The target is an AraC effector-binding domain-containing protein from Pseudomonas.

Target sequence: MDEQKRVEVAEPRFEHGHFLLIAGFRGRFTQDSAKDIPTLWEKFLPHLGKIPGQKNEVTYGVCSNFDGKGGFDYIAGVEISKLDDLDQKVYQWVEVLPRQYAVFEHQGPLDQLPQTLQYIYKTWLPTSHYVELNAPELERYSADFNPRLHTGKLEICVPVDSKKA

Starting minibinder: MSINWRLLILFIALVVDLLKSGFSAEEIKEILKKFGENEDGYITVKSKNGNEYELEVDDEEFKEFVKKLFKD

Modelled complex:
Amino acid sequence: MDEQKRVEVAEPRFEHGHFLLIAGFRGRFTQDSAKDIPTLWEKFLPHLGKIPGQKNEVTYGVCSNFDGKGGFDYIAGVEISKLDDLDQKVYQWVEVLPRQYAVFEHQGPLDQLPQTLQYIYKTWLPTSHYVELNAPELERYSADFNPRLHTGKLEICVPVDSKKA
Amino acid sequence: MSINWRLLILFIALVVDLLKSGFSAEEIKEILKKFGENEDGYITVKSKNGNEYELEVDDEEFKEFVKKLFKD
Repeated sequence: MDEQKRVEVAEPRFEHGHFLLIAGFRGRFTQDSAKDIPTLWEKFLPHLGKIPGQKNEVTYGVCSNFDGKGGFDYIAGVEISKLDDLDQKVYQWVEVLPRQYAVFEHQGPLDQLPQTLQYIYKTWLPTSHYVELNAPELERYSADFNPRLHTGKLEICVPVDSKKA
Repeated sequence: MSINWRLLILFIALVVDLLKSGFSAEEIKEILKKFGENEDGYITVKSKNGNEYELEVDDEEFKEFVKKLFKD
């Protein structure tokens, strides 16, 4: 019996995402070198609140620029208004083009996050009328996301389009 | 080849959680390496500064992902 599995993962809400300019620290990774992403986040977090043009304290993890061989770009960063103010010798950036997202929200302790992720990728995507696009995937952390305080949320933004063609 | 998004997202969310709980990237790599080697599904850490972290991650695919990620 999956009594704990019946904890409800909410259906996604749909966002029409507009253009995002995310600034922070970017690296190139594979499945094997993903072990170095912790260092990227550690480098980024002290800059939060201090990046020129930063719109707010919502933070993003963005996977992009897929090579079809398991390679991807990853940036830990914040949304900024425009590149004009950004010191590009210090910070990197990524542009996220407008597209539709299915947005799945996770609140609370991470011990239930595996169930949320199982639902997204093993249940919802295969049985929905949507396909996942080959486009940037977003992890969006609310400004008050703090596991020590049990505050805030993580949103998983899956780029999608309708299956009908 | 293809990216296993659910495992990668879980890994990154856990890293962000641990960083915000006061652990350094080097401590986090050590913590996760030990998690990948353990027989149970717990991340349990007590730092010398009194920081504590305990989380059950009951996901065998994730455990294997982490084990492979930190393999020598």

All structures and binding effects here are model predictions, and experiments might show otherwise.

## Mutant 1

Variant W5M/I9H/I12T, scored against the target, showed a predicted gain in affinity and became the reference. All three positions lay in the binder's first helix. H9 kept isoleucine's packing and added hydrogen bonds to target Y121, E137 and E139. T12 gave up target W41 but hydrogen-bonded to E139, while M5 kept tryptophan's partners and reached E137. Pairing these glutamates with polar side chains may have helped, though no mutation was tested alone.

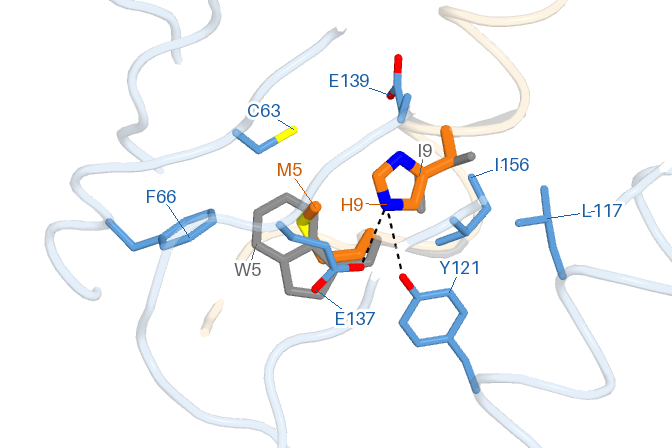
I9H and W5M near target C63, F66, Y121, E137 and E139, with old side chains gray, new ones orange and target residues blue. The close-ups each come from a single predicted structure, whose polar contacts are dashed; the text goes by what most predictions agree on, which may be fewer bonds.

## Mutant 2

S2L/H9R/I28W probably impaired binding and was dropped. R9 formed salt bridges with target E137 and E139 but lost I156 and the hydrogen bond to Y121. L2 lost serine's bond to the target G70 backbone, while W28 gained one to target E42. Arginine may have fitted poorly despite its complementary charge, but the other mutations could also have been responsible.

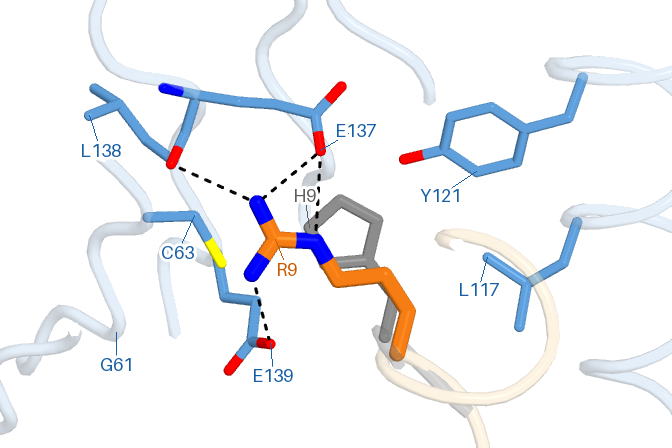
H9R among target L117, Y121, E137 and E139.

## Mutant 3

When L19I/K20V/E54Q was introduced into the reference, predicted binding was essentially unchanged, so the reference stayed. I19 covered target W41, E42 and L45 as leucine had. V20 and Q54 lost hydrogen bonds to target F145 and R148, respectively, suggesting that those bonds were dispensable.

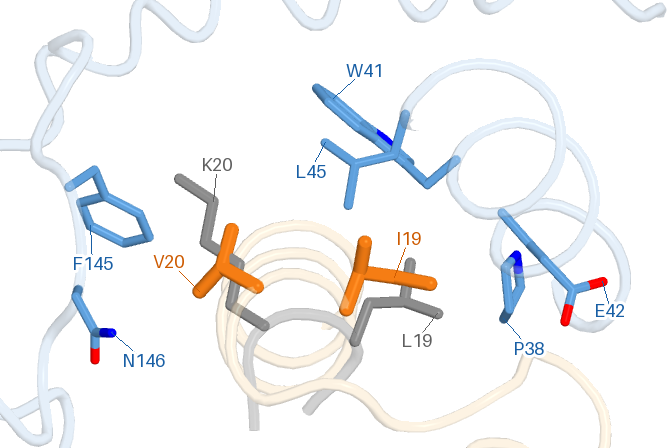
L19I and K20V beside target W41, E42, L45 and F145.

## Mutant 4

V45A/V57I/K68E in the binder strengthened predicted binding, and this mutant became the reference. Binder positions 45, in the first strand, and 68, in the third helix, had no lasting target contact before or after. Loop residue I57 grazed target L110 and D111 as well as P114, which valine had already brushed. These faint contacts did not explain the gain.

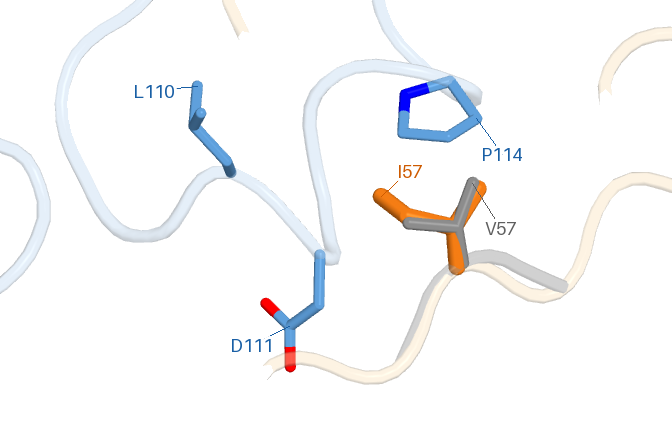
V57I near target L110, D111 and P114.

## Mutant 5

The M1G/L14V/V15T variant's predicted affinity was maintained, and the reference was kept. G1 gained a backbone hydrogen bond to target G70, and V14 stayed at the fringe of target L110. T15, similar in shape to valine, still rested on target P38.

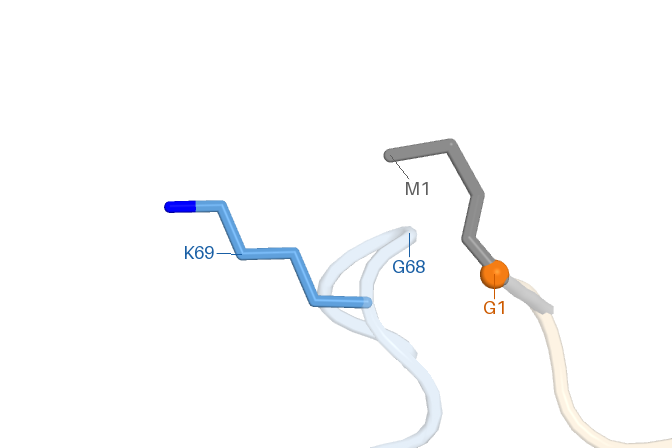
M1G near target G68 and K69.

## Mutant 6

L14M/K20Y/D59K on the binder lowered predicted binding relative to the reference and was discarded. Y20 settled against target F145, while M14 still only grazed target L110. K59 stayed on target P114, but binder E61 lost its salt bridge to target K122. The nearby charge reversal at 59 may have disturbed that pairing.

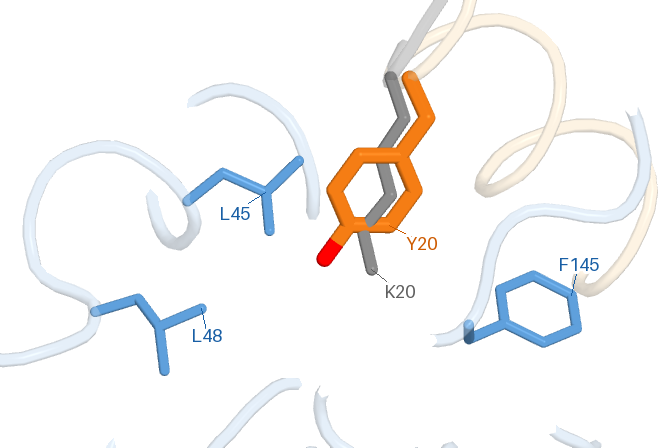
K20Y near target L45, L48 and F145.

## Mutant 7

Variant M5L/V16I/L55R showed no change in computed affinity and was not adopted. L5 lost target E137 but held C63, F66 and Y121, and I16 kept valine's aromatic partners. R55, on the second strand, added a salt bridge to target D111 with no evident benefit.

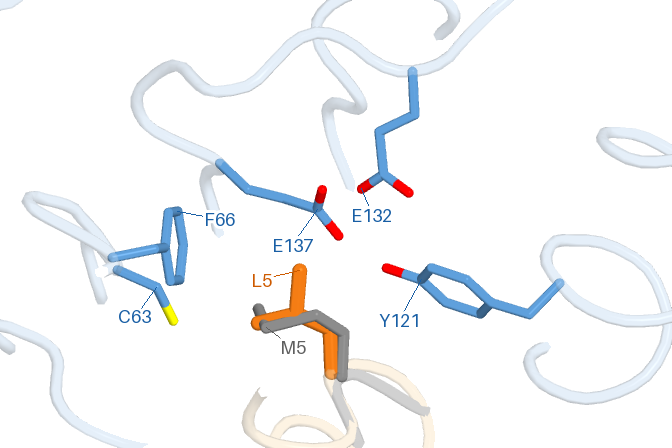
M5L beside target C63, F66, Y121 and E137.

## Mutant 8

M1Y/H9F/E56R probably made no difference to binding, leaving the reference in place. F9 lost histidine's hydrogen bonds but added packing against target C63 and L138. Y1 picked up target K69 and G70, and R56 remained marginal to target D111. Histidine's bonds therefore seemed replaceable, perhaps by a ring filling the same space.

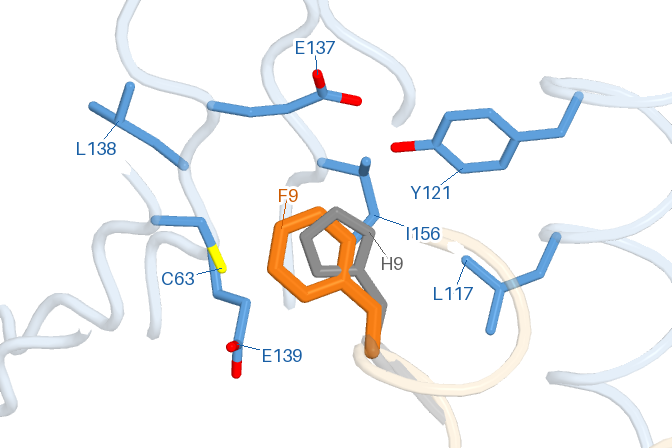
H9F among target C63, L117, E137, E139 and I156.

## Mutant 9

With F11Y/L19M/L55E introduced, predicted binding held level, and the reference stood. Y11 added target I37 and a hydrogen bond to the A34 backbone, while M19 reached target P38. E55 bonded to the backbone of target L110 and D111, but also brought like charges together at D111, possibly offsetting any gain.

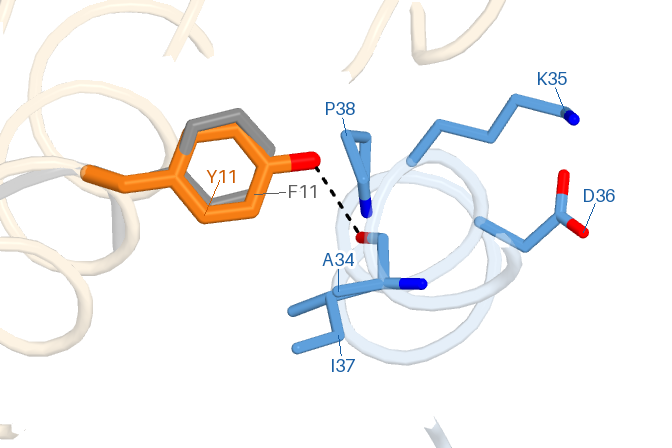
F11Y beside target A34, I37 and P38.

## Mutant 10

M5P/L10I/V15T in the binder's first helix left modelled binding as it was and was not retained. P5 kept only target Y121, I10 lost target L113, and T15 added target W41. Broad packing from position 5 thus appeared unnecessary.

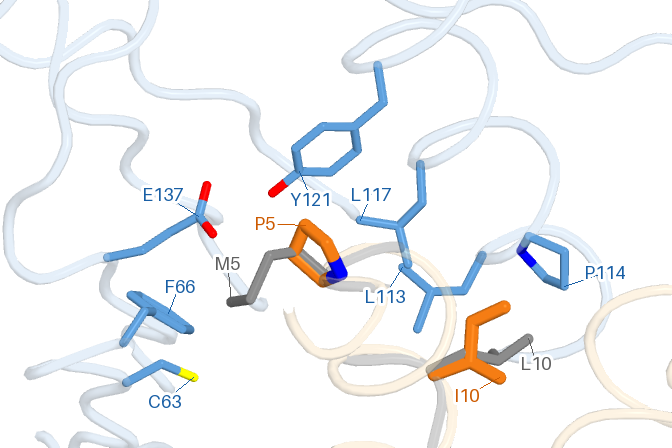
M5P and L10I near target F66, L113, L117 and Y121.

## Mutant 11

The L10G/A25S/E52M variant's predicted affinity matched that of the reference, which was kept. G10 gave up nearly all of leucine's packing on target L113, P114 and L117, and M52 lost a faint contact with target R148. S25, in the second helix, added a hydrogen bond to target E42 that may have compensated.

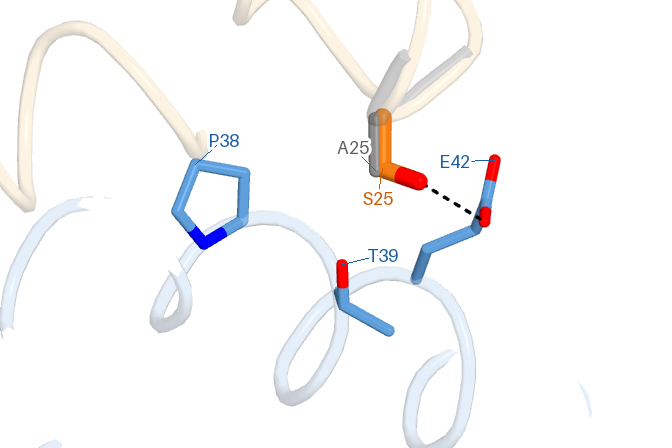
A25S beside target P38, T39 and E42.

## Mutant 12

I3M/L10F/K20H on the binder left predicted binding flat and was set aside. M3 lost target F66, H20 leaned on target L45, and F10 extended to target L110. With both glycine and phenylalanine tolerated, position 10 seemed insensitive to size.

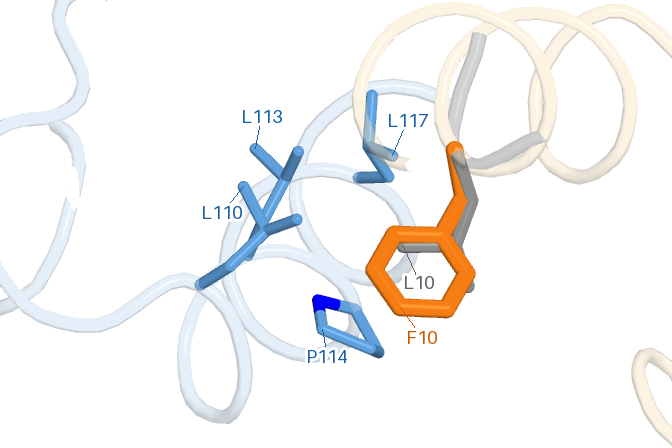
L10F against target L110, L113, P114 and L117.

## Mutant 13

Variant V16I/F65S/F70E showed a predicted loss in affinity and was rejected. I16 kept target W41, Y141 and F145 and had been tolerated in mutant 7. Suspicion therefore fell on the third helix, where S65 lost target Q31 and E70 lost target K35. Removing the phenylalanines may also have loosened the binder's own packing.

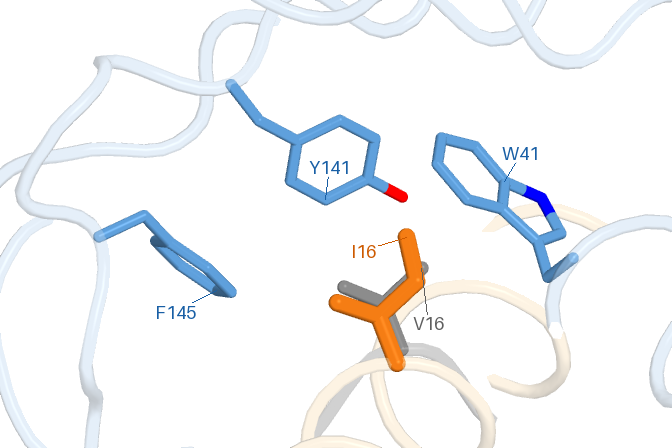
V16I among target W41, Y141 and F145.

## Mutant 14

A13M/L14I/S21W probably had no effect on binding and was not carried forward. M13 packed against target L113, E139, Y141, L154 and I156, a patch alanine had hardly reached. W21 lay on target P147 and R148, and I14 stayed peripheral. Binder H9 lost target I156 and binder V16 lost target F145, so new packing may simply have displaced old.

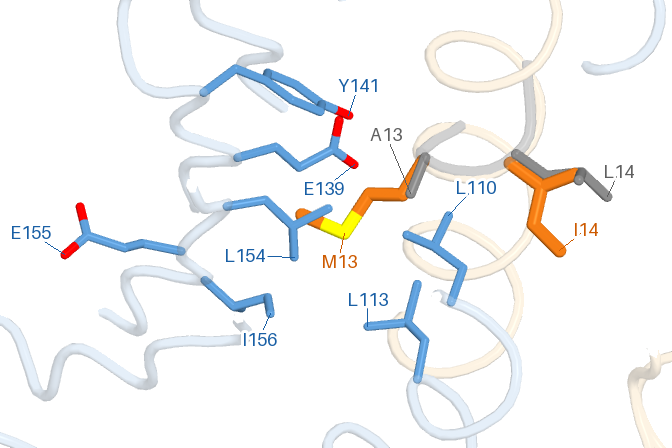
A13M and L14I near target L110, L113, Y141, L154 and I156.

## Mutant 15

When L10I/V15T/S24T was introduced, predicted binding was essentially unchanged, and the reference remained. As in mutant 10, I10 lost target L113 and T15 gained target W41. Loop residue T24, like serine, only brushed target E42.

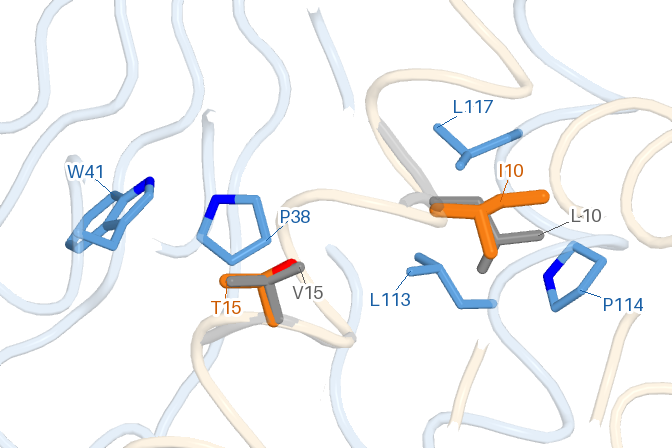
L10I and V15T near target P38, W41, L113 and L117.

## Mutant 16

R6K/L14F/D17I in the binder's first helix weakened predicted binding and was dropped. K6 hydrogen-bonded to target Q118 and no longer approached the like charge of K122, while F14 made only glancing contacts. I17 kept target L110 and P147 and gained F145, which binder V16 lost. The contacts offered no clear cause.

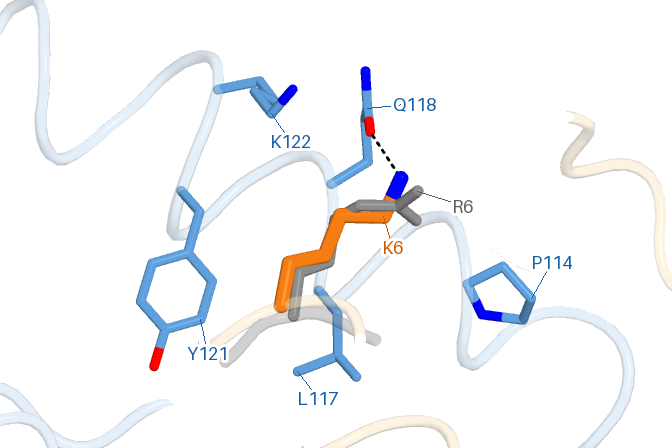
R6K beside target L117, Q118, Y121 and K122.

## Mutant 17

The L14A/V15T/D17G variant's predicted affinity decreased, so it was discarded. A14 remained peripheral and T15, tolerated earlier, stayed on target P38. G17 lost most of aspartate's packing on target L110 and P147, and glycine may also have destabilized the helix. Both replacements of binder D17 accompanied losses, suggesting that aspartate mattered, although position 14 changed each time too.

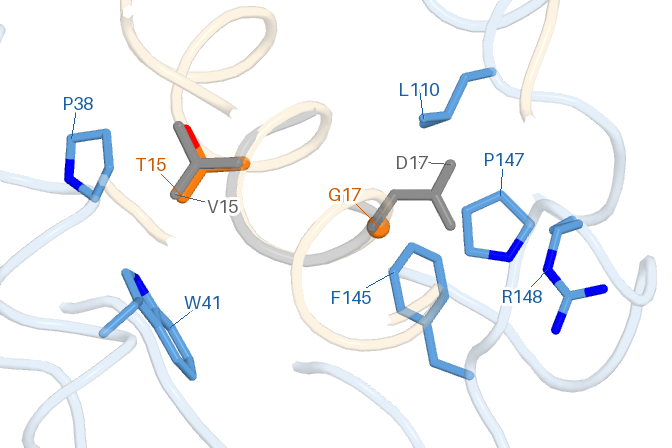
D17G and V15T near target P38, W41, L110 and P147.

## What the predictions favor

The best design was mutant 4, carrying W5M, I9H, I12T, V45A, V57I and K68E.

Final sequence: MSINMRLLHLFTALVVDLLKSGFSAEEIKEILKKFGENEDGYITAKSKNGNEYELEIDDEEFKEFVKELFKD

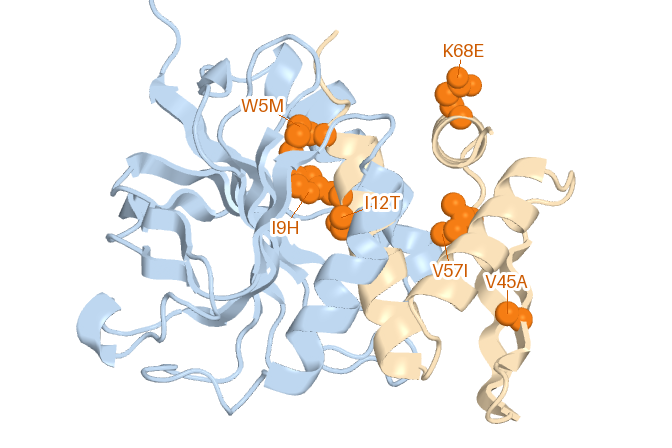
The final complex, with the target pale blue, the binder pale orange and side chains that differ from the start as orange spheres.

The binder's first helix carried most of the modelled interface. The predictions favored histidine at binder position 9 and threonine at 12, facing target E137 and E139, introduced together with methionine at 5. Phenylalanine was also tolerated at 9. An aromatic residue at binder 11 and aliphatic ones at 16 and 19 suited the target surface formed by P38, W41, L45 and Y141, while valine or threonine served at 15. Binder positions 5, 10 and 55 accepted varied side chains, and extra contacts or salt bridges did not reliably raise predicted affinity.

Every mutant combined several mutations, so the cautions are inferences. The predictions favor keeping binder D17 against target L110 and P147, and binder F65 and F70 against target Q31 and K35, along with A45, I57 and E68 from the unexplained gain. They argue for caution with arginine at binder 9, lysine at 6 or 59, tyrosine at 20 and small polar or charged replacements for the third helix's phenylalanines.